Biochemist: An isoleucine in one of the target's loops has several binder side chains gathered around it. The target is a YCII-related domain-containing protein from Janthinobacterium sp. AD80, and the binder is an 87-residue minibinder.

Target sequence: MNDYIIFMHDDTETPVDVATPAWDSYFAMLRASGRFCGGSSIDAGVCVHRSGQAREVTPHLSGYIRVQAESIDDAKRLLIGNPVLNAGGTLEIRELPQD

Starting binder: QSPLDEAKEFLKEEIEKMEDKVFAAQLKGIIAYIDKGKSETKLEDAKRMVENAIEIMTDEDSEAIKEALEALKEALEEAIEEVKKNN

Here is the predicted structure of the unmutated complex.
């Protein structure tokens, strides 16, 4: 069982509001799977660098979820019902190393 | 029974045979979403969920599940057209 972070991007073809029945249904699906490990919206931020010449804040991130899955292909199944995916937005799956 | 109700029952029967519990849970979630309401917007969302499920499937997934999802997609298209005619 591996740990994944899934970033939701803001490139949807149609607007996605955060407090909709679609989100309630999606989180219900995730909880029923037993694989949901939390999530949050992502808002404004800053970058800090010791010399003051920091990179720009990573653009296009609107939120994330964390899930457990056997593989990236298994993790993709947990995107079914995601309102960002339904609206044509990008979902970015990255494995979080354990240990 | 409507074509949508028939397609949902077909999918439910095939879900009961699945060994992949994560995929089964997500597919049950689509059915539950449809059961909550049948506005044009909700039916369009459900159709997109079904399309995404088909796209995520691999050669290891059951052909019967694919057939059930395709039937559900077609039934959703009909239901959307019925809602549009009544507006």
């Amino acid at each position: 069982m591996n740990d994944y972070i899934i970033f939701m991007h803001d490139d949807t073809e149609t607007p996605v509001d955060v407090a909709t029945p679609a989100w309630d249904s999606y989180f219900a699906m995730l909880r029923a799977s037993g694989r949901f490990c939390g999530g949050s919206s992502i808002d404004a931020g800053v970058c800090v660098h010791r010399s003051g010449q920091a990179r720009e804040v990573t653009p296009h991130l609107s939120g994330y979820i964390r899930v457990q899955a056997e593989s990236i292909d298994d993790a993709k199944r947990l995107l079914i019902g995601n309102p960002v995916l339904n609206a044509g937005g990008t979902l970015e799956i990255r494995e979080l190393p354990q240990d | 029974q409507s074509p949508l109700d028939e397609a949902k029952e077909f999918l439910k029967e095939e879900i009961e045979k699945m060994e992949d519990k994560v995929f089964a849970a997500q597919l049950k979630g689509i059915i539950a979403y449809i059961d909550k309401g049948k506005s044009e917007t909700k039916l369009e969302d459900a159709k997109r969920m079904v399309e995404n499920a088909i796209e995520i499937m691999t050669d290891e997934d059951s052909e019967a599940i694919k057939e059930a999802l395709e039937a559900l997609k077609e039934a959703l298209e009909e239901a959307i057209e019925e809602v549009k005619k009544n507006n």

Structural biologist: That is the target's Ile80, near its Arg77, on a surface facing the binder's second and third helices. Every structure and binding change here is a computed prediction, not a measurement.

Biochemist: The first replacement is lysine 42 to methionine, in the binder's third helix. Lys42 has no steady target contact. How does this alter recognition?

Structural biologist: Predicted recognition improves, making this the current lead. Met42 makes no steady contact either. The binder's Ala25 now meets target Ser33, while its Arg48 loses a hydrogen bond to the backbone of target Asn86. Any benefit seems indirect, and the contacts don't explain it.

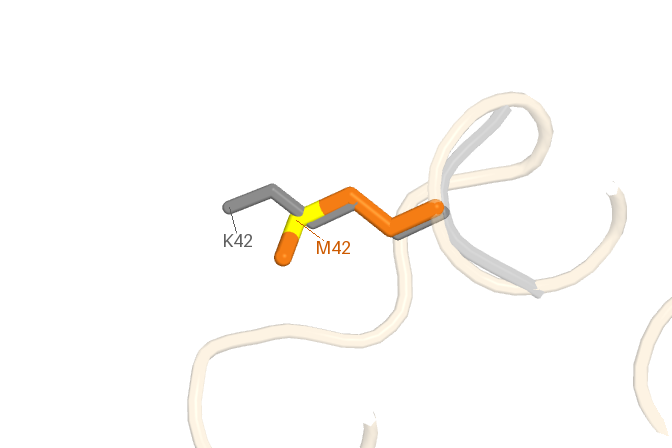
Lysine 42 to methionine, with the old side chain gray and the new one orange; target residues are blue in close-ups, but none is near enough here. Only one of the repeated predictions is pictured each time, with dashes for its possible hydrogen bonds; some don't hold up in repeat predictions, and the text doesn't count them.

Biochemist: In the second helix, Ala25 rests against target Ala32 and Ser33. Does alanine 25 to valine cost us any binding?

Structural biologist: No, it gains predicted binding and becomes the current lead. Valine touches the same two residues. It may fit this spot a little more snugly, though no new contact supports that.

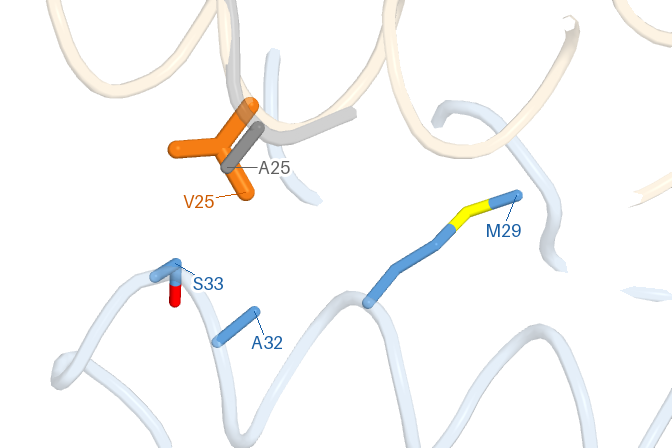
Alanine 25 to valine, with target Met29, Ala32 and Ser33.

Biochemist: Neighbouring Gln26 lies against target Met29, Leu78 and Ile80 and hydrogen-bonds to the Ile80 backbone. Does binding rise after glutamine 26 to methionine?

Structural biologist: Yes, it rises in the prediction, and we carry this forward. Methionine gives up the hydrogen bond but keeps all three partners. They are nonpolar, so a flexible, greasy chain probably suits them better than an amide.

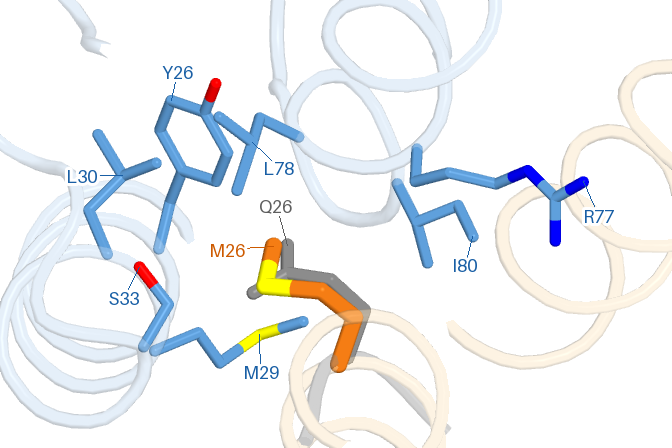
Glutamine 26 to methionine, with target residues including Met29, Leu78 and Ile80.

Biochemist: Thr58, in a binder loop, only grazes target Arg77. If I drop threonine 58 to isoleucine from the panel, do I miss a better binder?

Structural biologist: No, it is predicted to bind about the same, so the current lead stands. Ile58 settles against target Asp73, but a hydrocarbon presumably gains little from a charged neighbour.

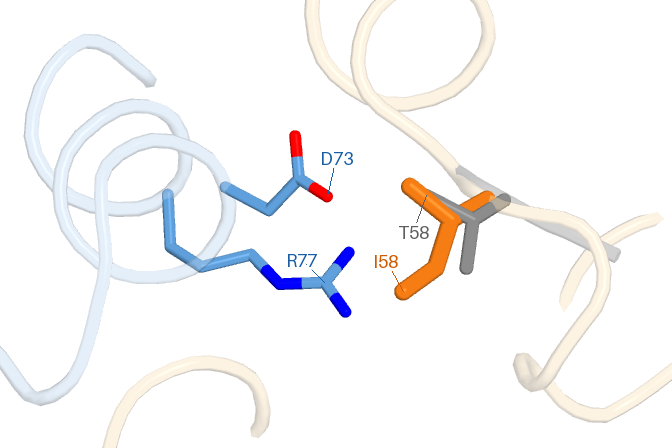
Threonine 58 to isoleucine, with target Asp73 and Arg77.

Biochemist: The next design combines arginine 48 to histidine, asparagine 52 to threonine, threonine 58 to isoleucine and serine 62 to proline. In the third helix, Arg48 leans on target Asn86, while Asn52 hydrogen-bonds to it and touches target Leu85. In the loop, Thr58 grazes target Arg77 and Ser62 has no steady partner. Is the grip weaker or stronger?

Structural biologist: The modelled grip is stronger, and all four enter the current lead. His48 hydrogen-bonds to the backbone of target Asn86. Thr52 loses the bond to Asn86 but nestles against target Leu79, Ile80 and Leu85. Ile58 meets target Asp73, Pro62 has no steady contact, and the binder's Met49 gains target Met29. Better nonpolar packing may help, but no single replacement can take the credit.

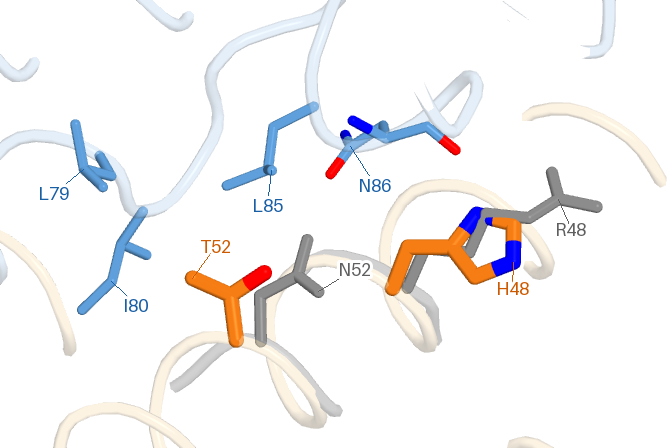
Asparagine 52 to threonine and arginine 48 to histidine, with target Leu79, Ile80, Leu85 and Asn86.

Biochemist: Val25 sits against target Ala32 and Ser33. Does valine 25 to tyrosine strengthen or weaken the complex?

Structural biologist: It weakens the predicted complex, so valine stays. Tyrosine keeps both partners and adds target Met29, but its ring may be too bulky to sit comfortably against this helix.

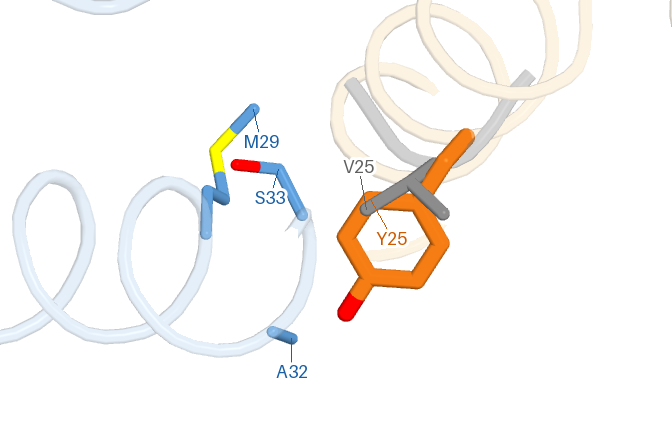
Valine 25 to tyrosine, with target Met29, Ala32 and Ser33.

Biochemist: From the same Val25 and its two partners, how does the reversal, valine 25 to alanine, alter recognition?

Structural biologist: Computed recognition is essentially unchanged, and we keep valine. Alanine holds on to target Ser33 but loses Ala32. Valine's earlier advantage doesn't recur here, so it may depend on the rest of the binder. Either small residue seems acceptable.

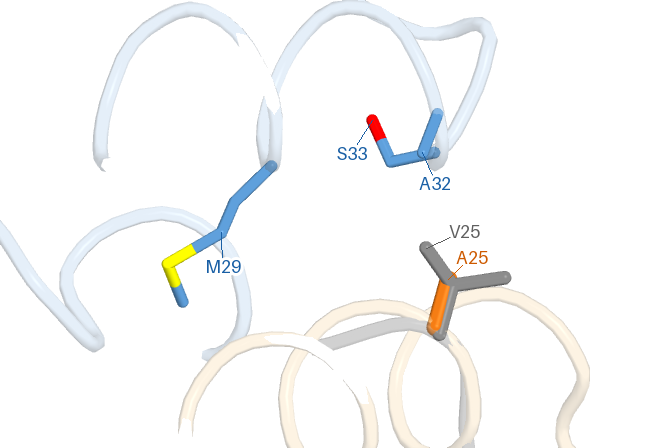
Valine 25 to alanine, with target Met29, Ala32 and Ser33.

Biochemist: The binder's loop residue Asp61 forms a salt bridge with target Arg77. Does aspartate 61 to tryptophan cost us anything?

Structural biologist: Yes, a great deal of predicted binding is lost, so Asp61 stays. Tryptophan finds no steady partner, and across the interface the binder's Lys36 loses its hydrogen bond to target Ser25. The charge pair probably helps anchor the whole arrangement.

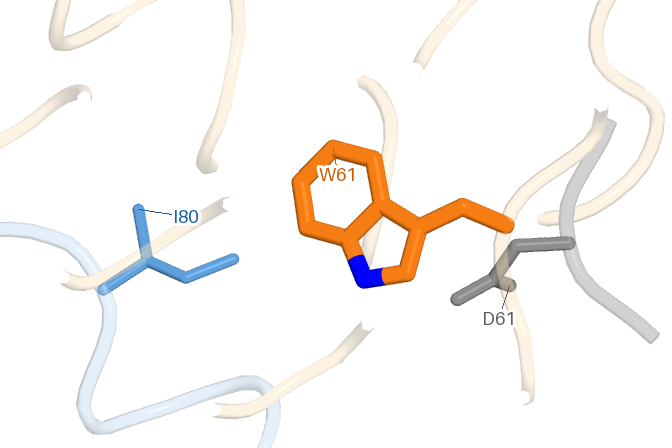
Aspartate 61 to tryptophan, with the old binder laid onto the new pose and target Ile80 drawn.

Biochemist: Now take valine 22 to threonine, phenylalanine 23 to isoleucine, aspartate 45 to asparagine and methionine 49 to isoleucine together. In the second helix, Val22 touches target Arg35, and Phe23 covers target Arg77 and Ile80. In the third, Asp45 brushes target Ala22 and Asn86, and Met49 contacts target Met29 and Gly81. Does binding rise?

Structural biologist: No, predicted binding falls sharply, and none is kept. Thr22 gains a hydrogen bond to target Arg35 and contact with Leu78, while Asn45 has no steady partner. Ile23 loses target Ile80, Ile49 loses target Met29, and the binder's Thr52 also slips off Ile80. Thinner nonpolar packing is a plausible cause, but the blame can't be divided.

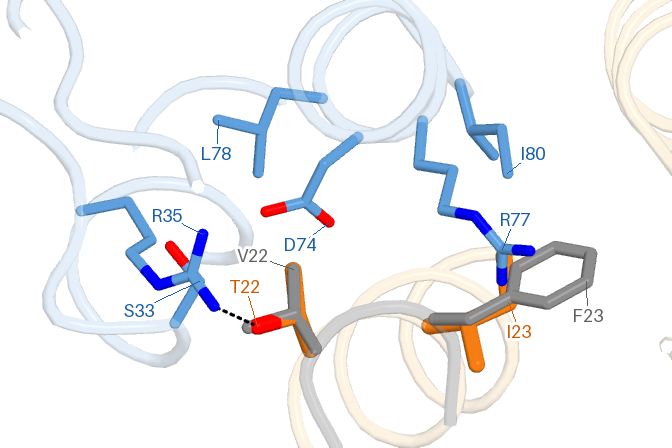
Valine 22 to threonine and phenylalanine 23 to isoleucine, with target residues including Arg35, Arg77, Leu78 and Ile80.

Biochemist: Back at Asp61 and its salt bridge to target Arg77, would skipping aspartate 61 to tyrosine mean missing a better binder?

Structural biologist: No, drop it; predicted binding declines. Tyrosine hydrogen-bonds to that arginine, which may be why it suffers less than tryptophan, but a neutral group seems a poor substitute for the negative charge.

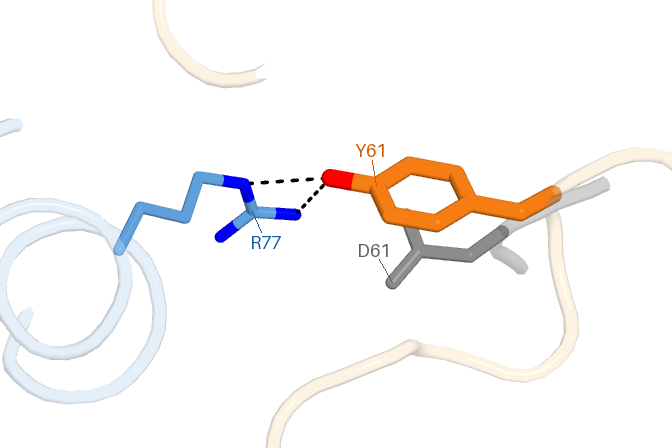
Aspartate 61 to tyrosine, with target Arg77.

Biochemist: Another design combines methionine 26 to tryptophan, methionine 49 to glutamine, threonine 52 to phenylalanine and isoleucine 58 to glutamate. On the target, the first touches Met29, Leu78 and Ile80, the second Met29 and Gly81, the third Leu79, Ile80 and Leu85, and the last Asp73. What happens to the grip?

Structural biologist: The computed grip weakens greatly, so the current lead stands. Trp26 adds target Tyr26 and Leu30, and Phe52 adds target Lys76, but Gln49 loses target Met29 and the binder's Val25 loses both its partners. Glu58 forms a salt bridge with target Arg77 while sitting beside the like-charged Asp73. Crowding and repulsion could both contribute, though neither is isolated.

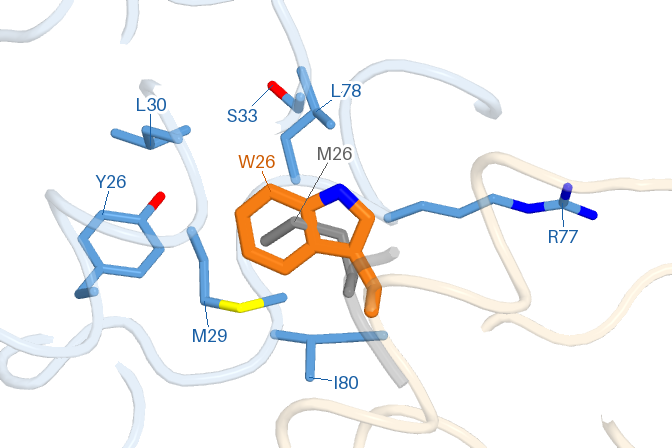
Methionine 26 to tryptophan, with target residues including Tyr26, Met29, Leu30, Leu78 and Ile80.

Biochemist: The binder's Asp45 only brushes target Ala22 and Asn86. Does aspartate 45 to glutamine strengthen or weaken the complex?

Structural biologist: Neither, in the prediction, so aspartate stays. Gln45 hydrogen-bonds to target Asn86 while the binder's His48 loses its bond to that residue's backbone, which looks like an even trade.

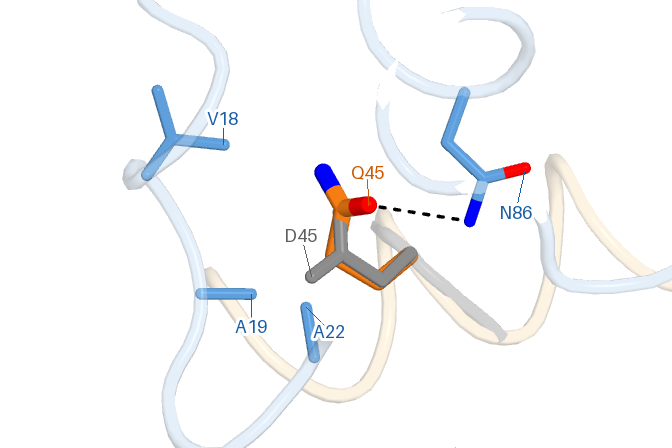
Aspartate 45 to glutamine, with target Val18, Ala19, Ala22 and Asn86.

Biochemist: Met57, in the binder's loop, makes glancing contact with target Arg77. How does methionine 57 to leucine alter recognition?

Structural biologist: Predicted recognition holds level, and we keep methionine. Leucine is just as marginal a neighbour, so this position probably contributes little directly.

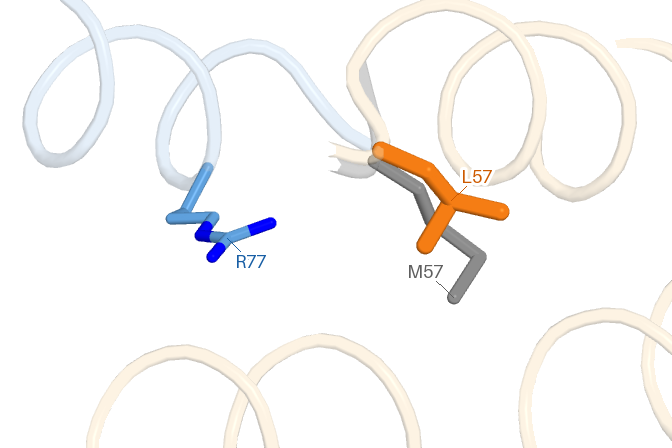
Methionine 57 to leucine, with target Arg77.

Biochemist: Ile56, in the third helix, lies against target Lys76 and Arg77. Is there a cost to isoleucine 56 to valine?

Structural biologist: No cost; modelled binding holds, and the current lead is unchanged. Valine keeps both partners and also touches target Ile80. Either branched side chain can apparently rest on the hydrocarbon stems of those charged residues.

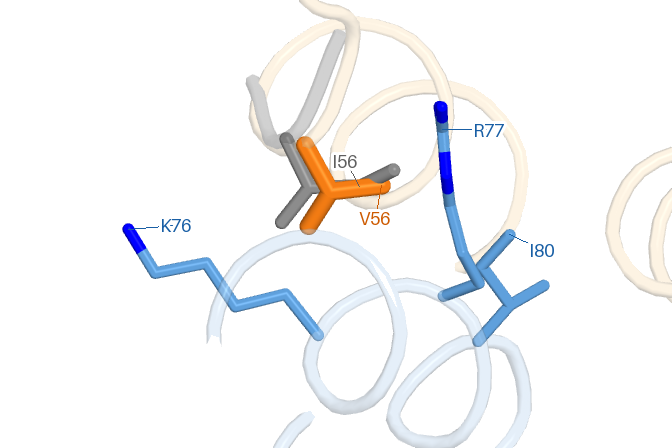
Isoleucine 56 to valine, with target Lys76, Arg77 and Ile80.

Biochemist: The binder's Phe23 spans target Arg77 and Ile80. Does binding rise after phenylalanine 23 to glutamate?

Structural biologist: No, it is predicted to fall, so we set this aside. Glu23 forms a salt bridge with target Arg77 but loses Ile80, and the binder's Asp20 loses its own bridge to the arginine. The design apparently swaps one charge pair for another while giving up nonpolar packing.

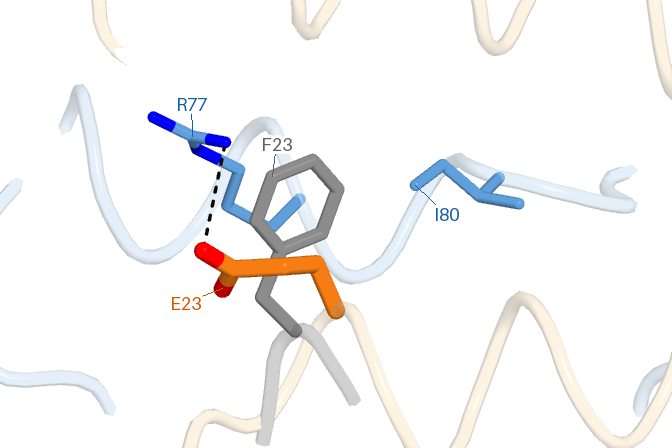
Phenylalanine 23 to glutamate, with target Arg77 and Ile80.

Biochemist: Starting again from Phe23 on target Arg77 and Ile80, would I miss a better binder by dropping phenylalanine 23 to tryptophan?

Structural biologist: No, expected binding declines, and phenylalanine stays. Tryptophan keeps both partners, so the contacts don't explain the loss. The larger ring may simply fit less well.

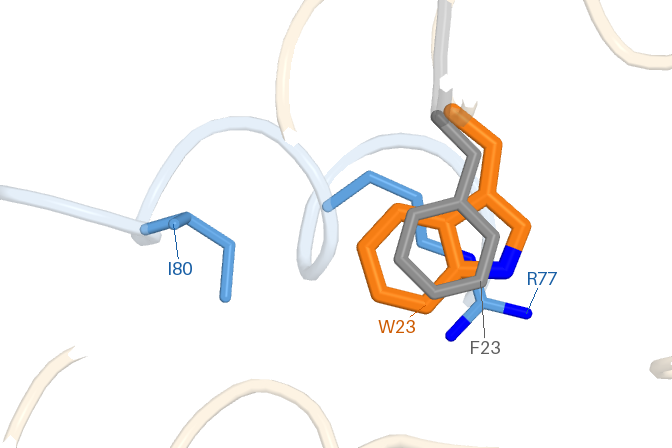
Phenylalanine 23 to tryptophan, with target Arg77 and Ile80.

Biochemist: The binder's Thr52 contacts target Leu79, Ile80 and Leu85. Does threonine 52 to valine loosen or tighten the grip?

Structural biologist: Neither; the predicted grip is essentially unchanged, and threonine stays. Valine loses target Leu79 but keeps the other two. The shared compact, branched shape probably matters more than the hydroxyl.

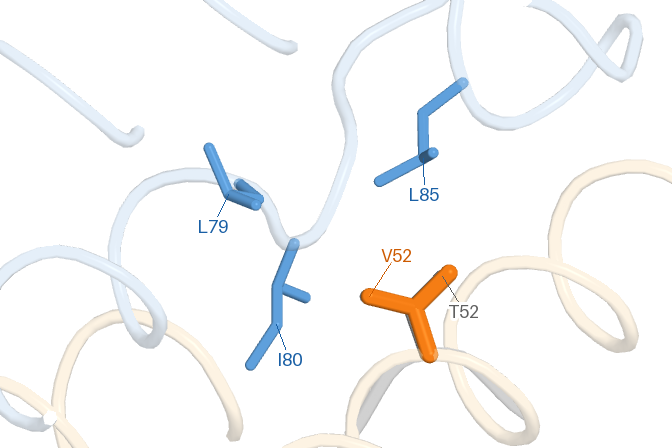
Threonine 52 to valine, with target Leu79, Ile80 and Leu85.

Biochemist: Which design comes out best overall?

Structural biologist: The current lead, carrying Val25, Met26, Met42, His48, Thr52, Ile58 and Pro62. It is predicted to bind far better than the starting binder, and its modelled interface is a confident one.

Final binder: QSPLDEAKEFLKEEIEKMEDKVFAVMLKGIIAYIDKGKSETMLEDAKHMVETAIEIMIDEDPEAIKEALEALKEALEEAIEEVKKNN

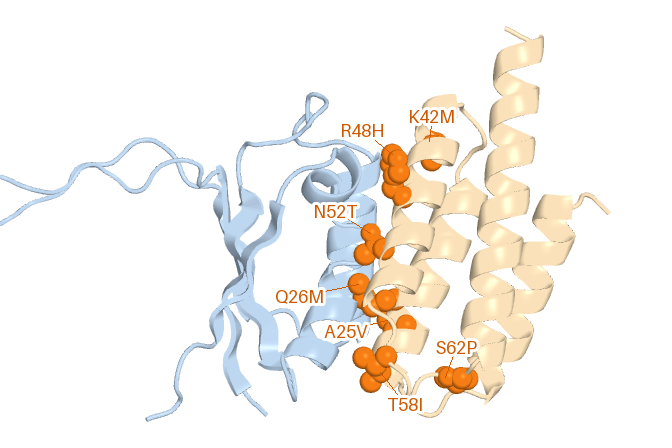
The whole final complex, with the target pale blue, the binder pale orange and the side chains that differ from the start as orange spheres.

Biochemist: So what does this target want from a binder?

Structural biologist: The predictions favor a close nonpolar fit around target Ile80, made by the binder's Phe23, Met26, Ile30, Thr52 and Ala53, with Met49 alongside on target Met29. They prefer phenylalanine at binder position 23 and methionine over glutamine at 26, and accept alanine or valine at 25, threonine or valine at 52, and isoleucine or valine at 56.

They also favor negative charge beside target Arg77, supplied by the binder's Asp61 and Asp20, though only Asp61 is tested directly. Binder His48 and Lys36 add hydrogen bonds to target Asn86 and Ser25, while positions 45 and 57 tolerate conservative changes.

They disfavor aromatic rings in place of Asp61, tyrosine at 25, and either glutamate or tryptophan at 23. Extra contacts alone are a poor guide, since several designs gain them and still lose predicted binding.